The target was uL14, a protein of the large ribosomal subunit, from Caenorhabditis. Its site was a surface of strands bearing hydrophobic side chains, bordered by loops with several lysines and arginines.

Target sequence: MSKRGRGGASGAKFRISLGLPVGAVMNCADNTGAKNLFVISVYGIRGRLNRLPSAGVGDMFVCSVKKGKPELRKKVLQGVVIRQRKQFRRKDGTFIYFEDNAGVIVNNKGEMKGSAITGPVAKECADLWPRIAANAGSIA

Starting design, a 65-residue minibinder: PKTYAELLEKDPEGFLASLRGQIEAVRQMEPEDEEDREDRDYIIEKLEEMYEEYRRQREEQLAQQ

At the outset, the binder's N-terminus and first helix lay against target Y43, N108 and W129. Its second helix passed target S41 and L52, and its third covered target F38, I40 and V76. All structures and binding outcomes described here were predicted by computation, and none was measured. Each trial altered the working design, the best one found up to that point, and was judged against it.

## Trial 1: G14→A and V26→A

Both substitutions fell in helix 2, where G14 had no lasting contact and V26 only grazed target V22 and L52. The variant was expected to be a stronger binder and became the working design. A14 rested on target I45, while A26 just brushed L52. Alanine at position 14 may have both added packing and steadied the helix, but neither substitution was tested alone.

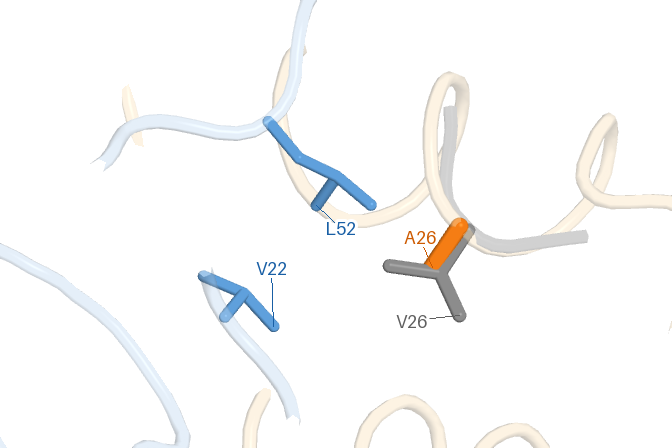
V26→A beside target V22 and L52, with the old side chain gray, the new one orange and target residues blue. Throughout, dashed lines are the polar contacts of just the one model drawn; only those that persist from model to model count as bonds in the text.

## Trial 2: P1→R and Y4→W

The backbone of N-terminal P1 hydrogen-bonded to target Y43. In helix 1, Y4 bonded to that residue's backbone and lay against target Y43 and V62. A weaker binder was expected, and the pair was dropped. R1 lay on target L128 and W129, while W4 kept the packing without the bond. Losing the hydrogen bonds to target Y43 plausibly explained the decline.

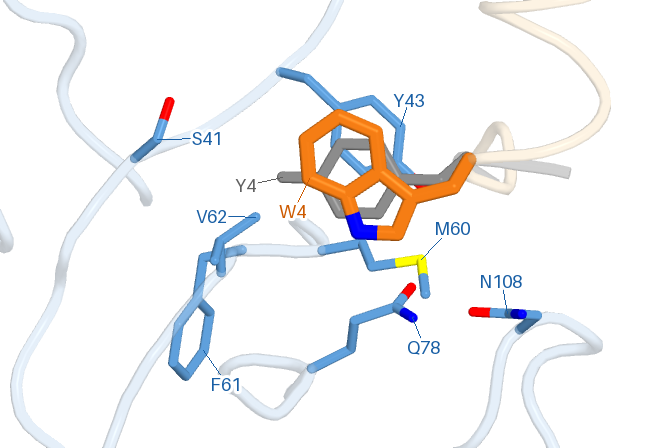
Y4→W among target residues including Y43, M60, V62 and Q78.

## Trial 3: A26→E

A26, in helix 2, made only glancing contact with target L52. With glutamate there, the design was expected to be a far weaker binder, so alanine stayed. E26 formed a salt bridge with target R4, and binder Q22 left target P53. Placing a charge beside hydrophobic residues may have cost more than the ion pair returned.

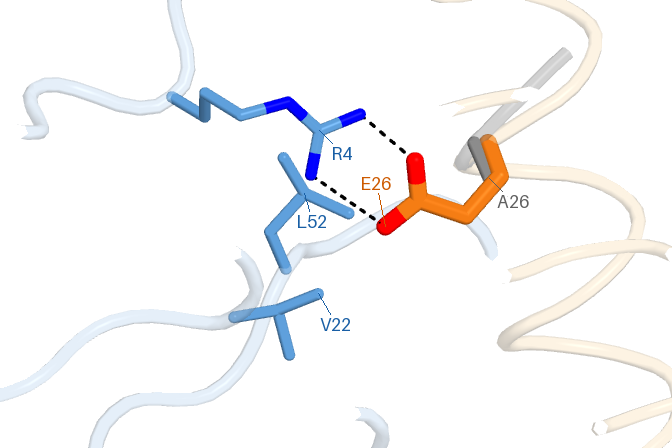
A26→E with target R4, V22 and L52.

## Trial 4: E35→F

E35, in helix 3, had no consistent partner on the target. The phenylalanine variant was expected to be a weaker binder and was set aside. F35 found no partner either, so the contacts did not explain the result.

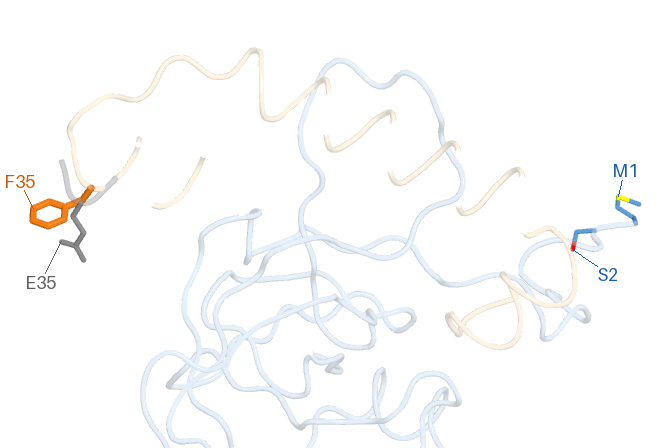
E35→F with target M1 and S2.

## Trial 5: Q22→E

From helix 2, Q22 hydrogen-bonded to target S41 and leaned on P53. The substitution was expected to give a stronger binder and was carried forward. The binder shifted, and E22 lay against target V42, Y43 and I45, bonding to the backbone of G44 and, through its own backbone, to S41. Binder T3 and A5 gained backbone hydrogen bonds to target Y43 and N108, respectively. Glutamate resembles glutamine in size, but its charged side chain only accepts hydrogen bonds, which may have favored this new seating.

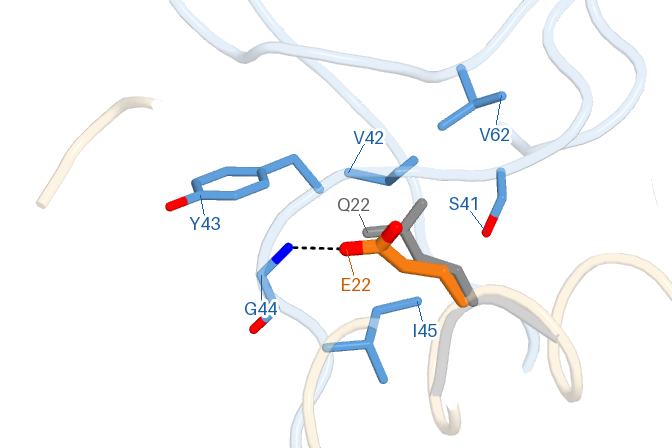
Q22→E near target S41 through I45, with the old binder laid onto the new pose.

## Trial 6: S18→N

S18, also in helix 2, hydrogen-bonded to the backbone of target G44. The asparagine variant, expected to be a far stronger binder, became the working design. N18 bonded to the backbones of target G44 and I45 and nestled against Y43, while binder Y42 and I43 gained contacts with target K75 and V62, respectively. The longer amide probably reached backbone groups that serine could not.

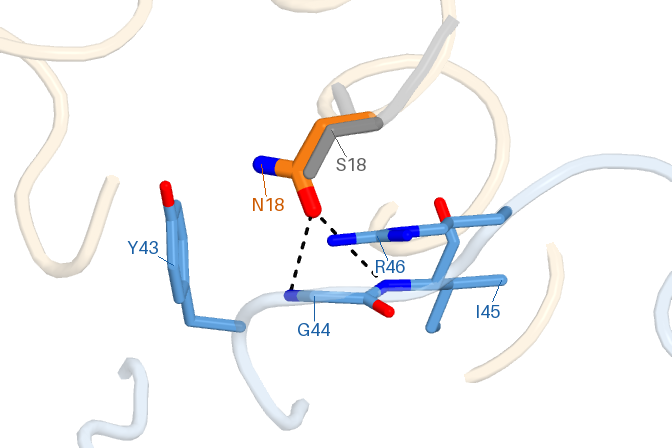
S18→N with target Y43, G44, I45 and R46.

## Trial 7: K2→M and E30→I

Of these loop residues, K2 rested on target L128 and W129, whereas E30 had no regular contact. Together the substitutions were expected to make a weaker binder, and neither was kept. I30 remained unengaged. The backbone of M2 bonded to target Y43 in place of binder P1 and T3, suggesting that the N-terminus had slipped into a less favorable register, although I30 may also have contributed.

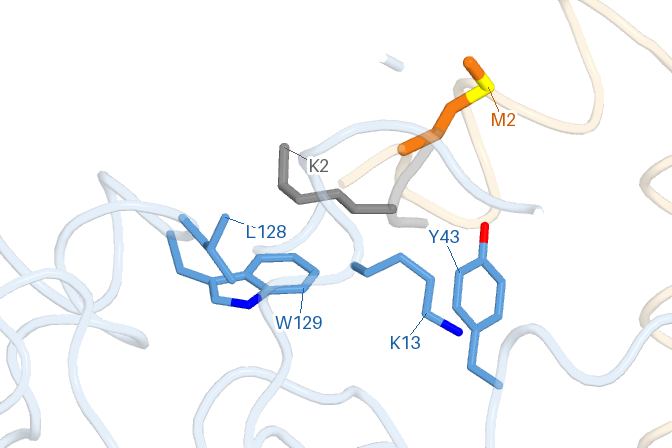
K2→M with target K13, Y43, L128 and W129.

## Trial 8: A25→I

A25, in helix 2, sat against target P53. Predicted binding was essentially unchanged with isoleucine, and alanine was retained. I25 additionally reached target V22 and S41, but binder N18 lost its bond to target I45 and binder E22 lost some packing. The gains and losses apparently cancelled.

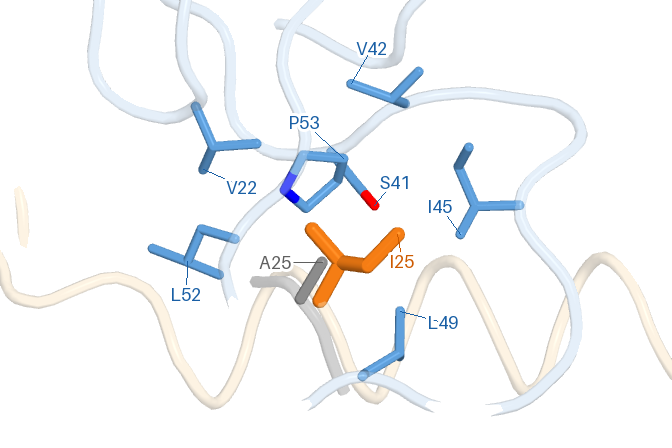
A25→I among target residues including V22, S41 and P53.

## Trial 9: L7→M and N18→H

L7 in helix 1 and N18 in helix 2 both touched target Y43, and N18 also bonded to the backbones of target G44 and I45. The result was expected to be a much weaker binder and was discarded. Both new residues still touched target Y43, but H18 lacked the hydrogen bonds. A rigid ring probably could not mimic the amide, though its effect was not separated from that of M7.

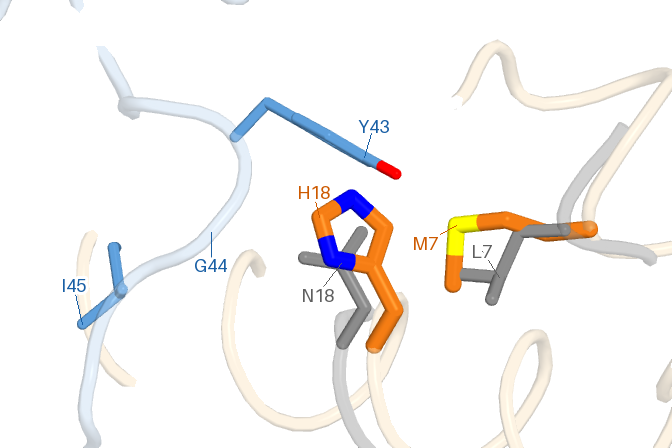
N18→H and L7→M with target Y43, G44 and I45.

## Trial 10: T3→I

In the N-terminal loop, T3 lay against target K109 and W129, and its backbone bonded to target Y43. A far weaker binder was expected from isoleucine, so threonine stayed. The binder moved, I3 held no stable contact, and neighboring P1 and K2 lost their interactions. The small polar side chain seemed to help seat the whole segment.

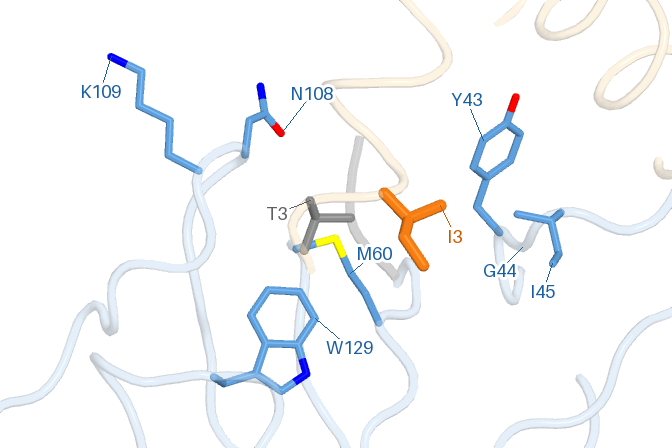
T3→I among target residues including Y43, K109 and W129.

## Trial 11: I43→M

Binder I43, in helix 3, fitted against target I40, V62, C63, S64 and V76. The methionine variant was expected to be a far weaker binder and was rejected. It could not be placed reliably on the target, leaving its contacts unknown. A flexible, unbranched chain may have suited this patch less well than compact isoleucine.

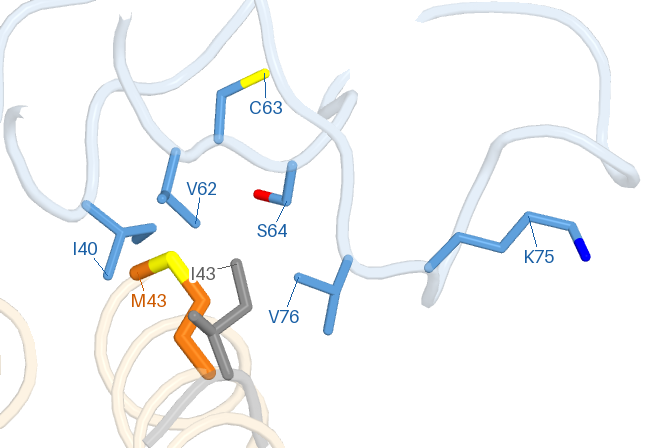
I43→M laid onto the earlier pose, near target I40, V62, S64 and V76.

## Trial 12: A25→W and I43→F

Aromatic residues replaced A25, which touched target P53, and I43, which occupied the patch around target V62. This design was expected to be a much weaker binder and was not pursued. No dependable binding arrangement emerged. Crowding was a plausible cause, but either ring could have been responsible.

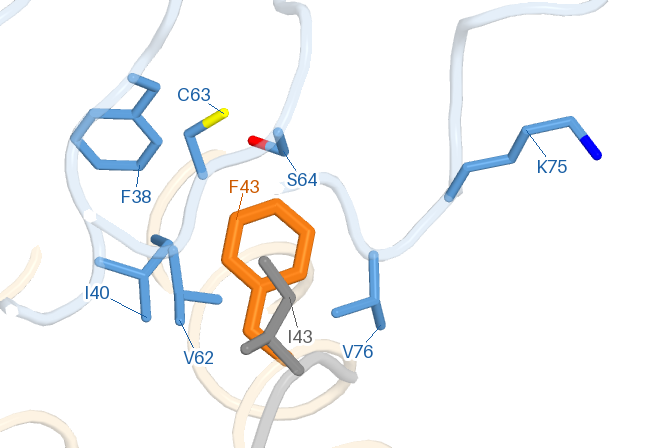
I43→F laid onto the earlier pose, near target F38, I40, V62 and V76.

## Trial 13: E22→Q

This substitution restored the original glutamine in helix 2, where E22 lay along target S41, V42 and Y43 and bonded through its backbone to S41. The reversion was expected to yield a far weaker binder, and glutamate remained. Q22 bonded to target S41 and V42 and returned to P53, but the binder shifted, and its P1 and T3 lost their bonds to target Y43. Position 22 again appeared to influence how the whole binder sat.

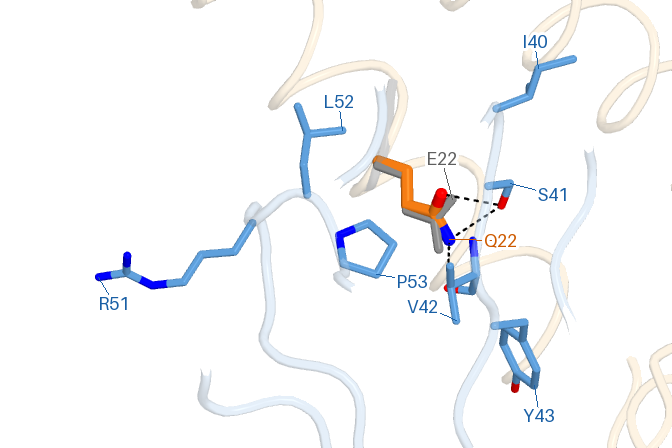
E22→Q near target S41, V42 and P53, with the old binder laid onto the new pose.

## Trial 14: E24→Q

E24, in helix 2, touched target L49. Neither a stronger nor a weaker binder was expected, and the working design stood. Q24 kept the contact and added a hydrogen bond to the backbone of target L49, which perhaps merely replaced a bond to water.

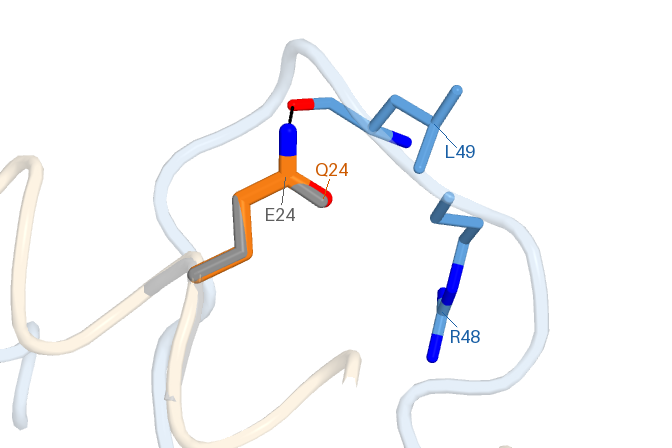
E24→Q with target R48 and L49.

## Trial 15: Y4→F and E22→R

Y4 in helix 1 contacted target Y43, Q78 and N108, while E22 in helix 2 ran along target S41 through Y43. The pair was expected to produce a far weaker binder and was abandoned. F4 touched target V62 instead of N108. R22 bonded to target S41, V42 and G44 and leaned on P53, as the binder shifted and lost N-terminal contacts. The resemblance to glutamine suggested a similar problem at position 22, without excluding a role for F4.

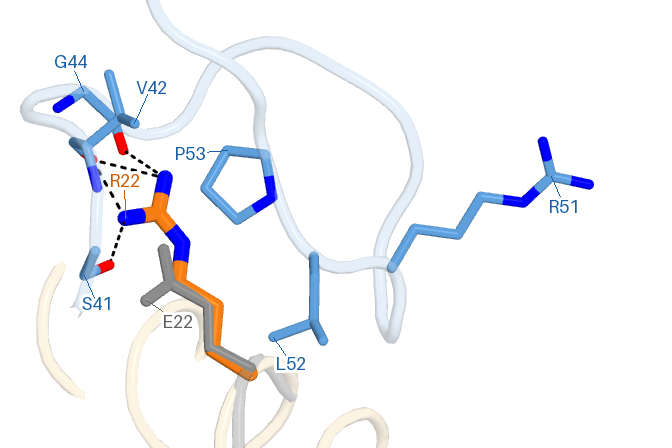
E22→R near target S41, V42, G44 and P53, with the old binder laid onto the new pose.

## Trial 16: E35→V

By this stage E35, in helix 3, formed a salt bridge with target R73. Valine was expected to make the design a much weaker binder and was not adopted. V35 had no lasting contact, and the binder moved. The lost bridge probably mattered, but phenylalanine had also been unfavorable before that bridge appeared, so glutamate may additionally have supported the helix or complemented the target's positive charge.

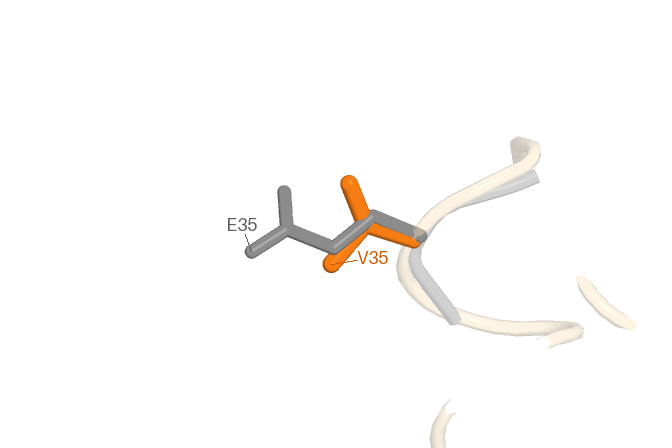
E35→V with the old binder laid onto the new pose and no target residue near enough to draw.

## Trial 17: P1→G

At the N-terminus, P1 bonded through its backbone to target Y43. With glycine, a far weaker binder was expected, so proline was kept. G1 bonded to the backbone of target L128, and binder K2 left target L128 and W129 for Y43. Proline's rigid ring may have held the terminus in register, consistent with the rearrangement seen with arginine.

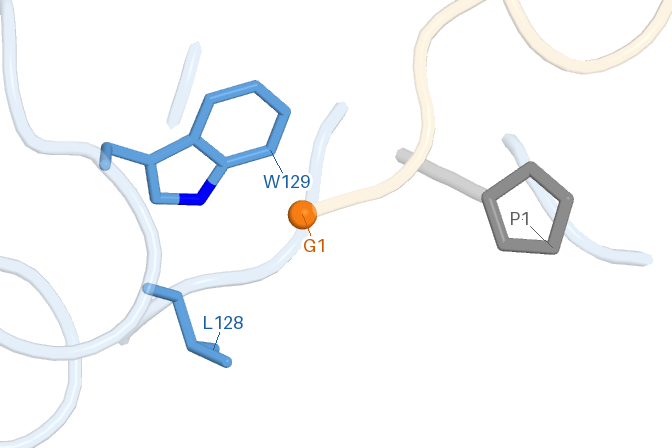
P1→G near target L128 and W129, with the old binder laid onto the new pose.

## Trial 18: R40→N and I43→V

In helix 3, R40 rested on target I40, and I43 covered the patch around target V62. The variant was expected to be a far weaker binder, and both substitutions were dropped. In a shifted pose, N40 was disengaged and V43 lay on target V22 and F38. Valine may have been too short for the original patch, though the loss of binder R40 could have mattered as much.

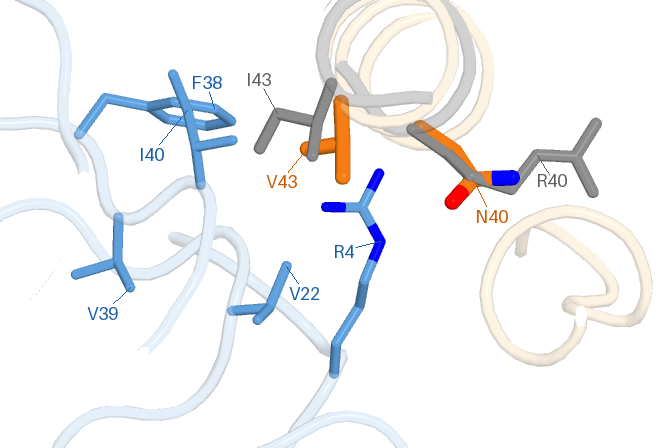
I43→V and R40→N near target V22, F38 and I40, with the old binder laid onto the new pose.

## The resulting design

The best design was that of trial 6, carrying G14→A, S18→N, Q22→E and V26→A. It was expected to be a far stronger binder than the starting design, and its interface was modelled with confidence.

Final sequence: PKTYAELLEKDPEAFLANLRGEIEAARQMEPEDEEDREDRDYIIEKLEEMYEEYRRQREEQLAQQ

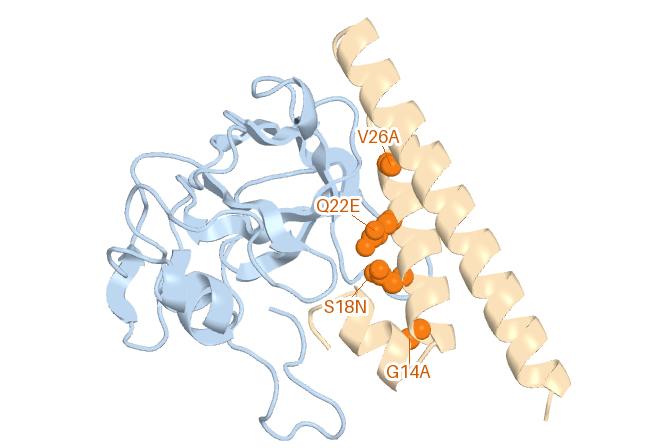
The whole final complex, with the target pale blue, the binder pale orange and side chains that differ from the start as orange spheres.

## What the target wanted

The predictions favored precise polar recognition of target S41 through I45 by helix 2. Asparagine at binder position 18 reached the loop's backbone, and glutamate at 22 supported a seating that glutamine did not. Alanines at 14 and 26 were favored as a pair, and alanine sufficed at 25.

At the binder's N-terminus, the predictions favored rigid P1 and small, polar T3, which together with K2 and Y4 spanned target Y43, N108, K109, L128 and W129. In helix 3 they favored branched, hydrophobic isoleucine at 43, against target I40, V62 and V76, and acidic glutamate at 35, facing target R73. Binder M29, D36 and D39 also covered target F38, but were never varied.

The substitutions to avoid, on these predictions, were glutamate at binder position 26, hydrophobic residues at 35, changes of shape at 43 and anything that displaced the N-terminus. An added contact brought no predicted benefit by itself, since variants that gained a salt bridge, a hydrogen bond or extra packing often fared no better, or worse.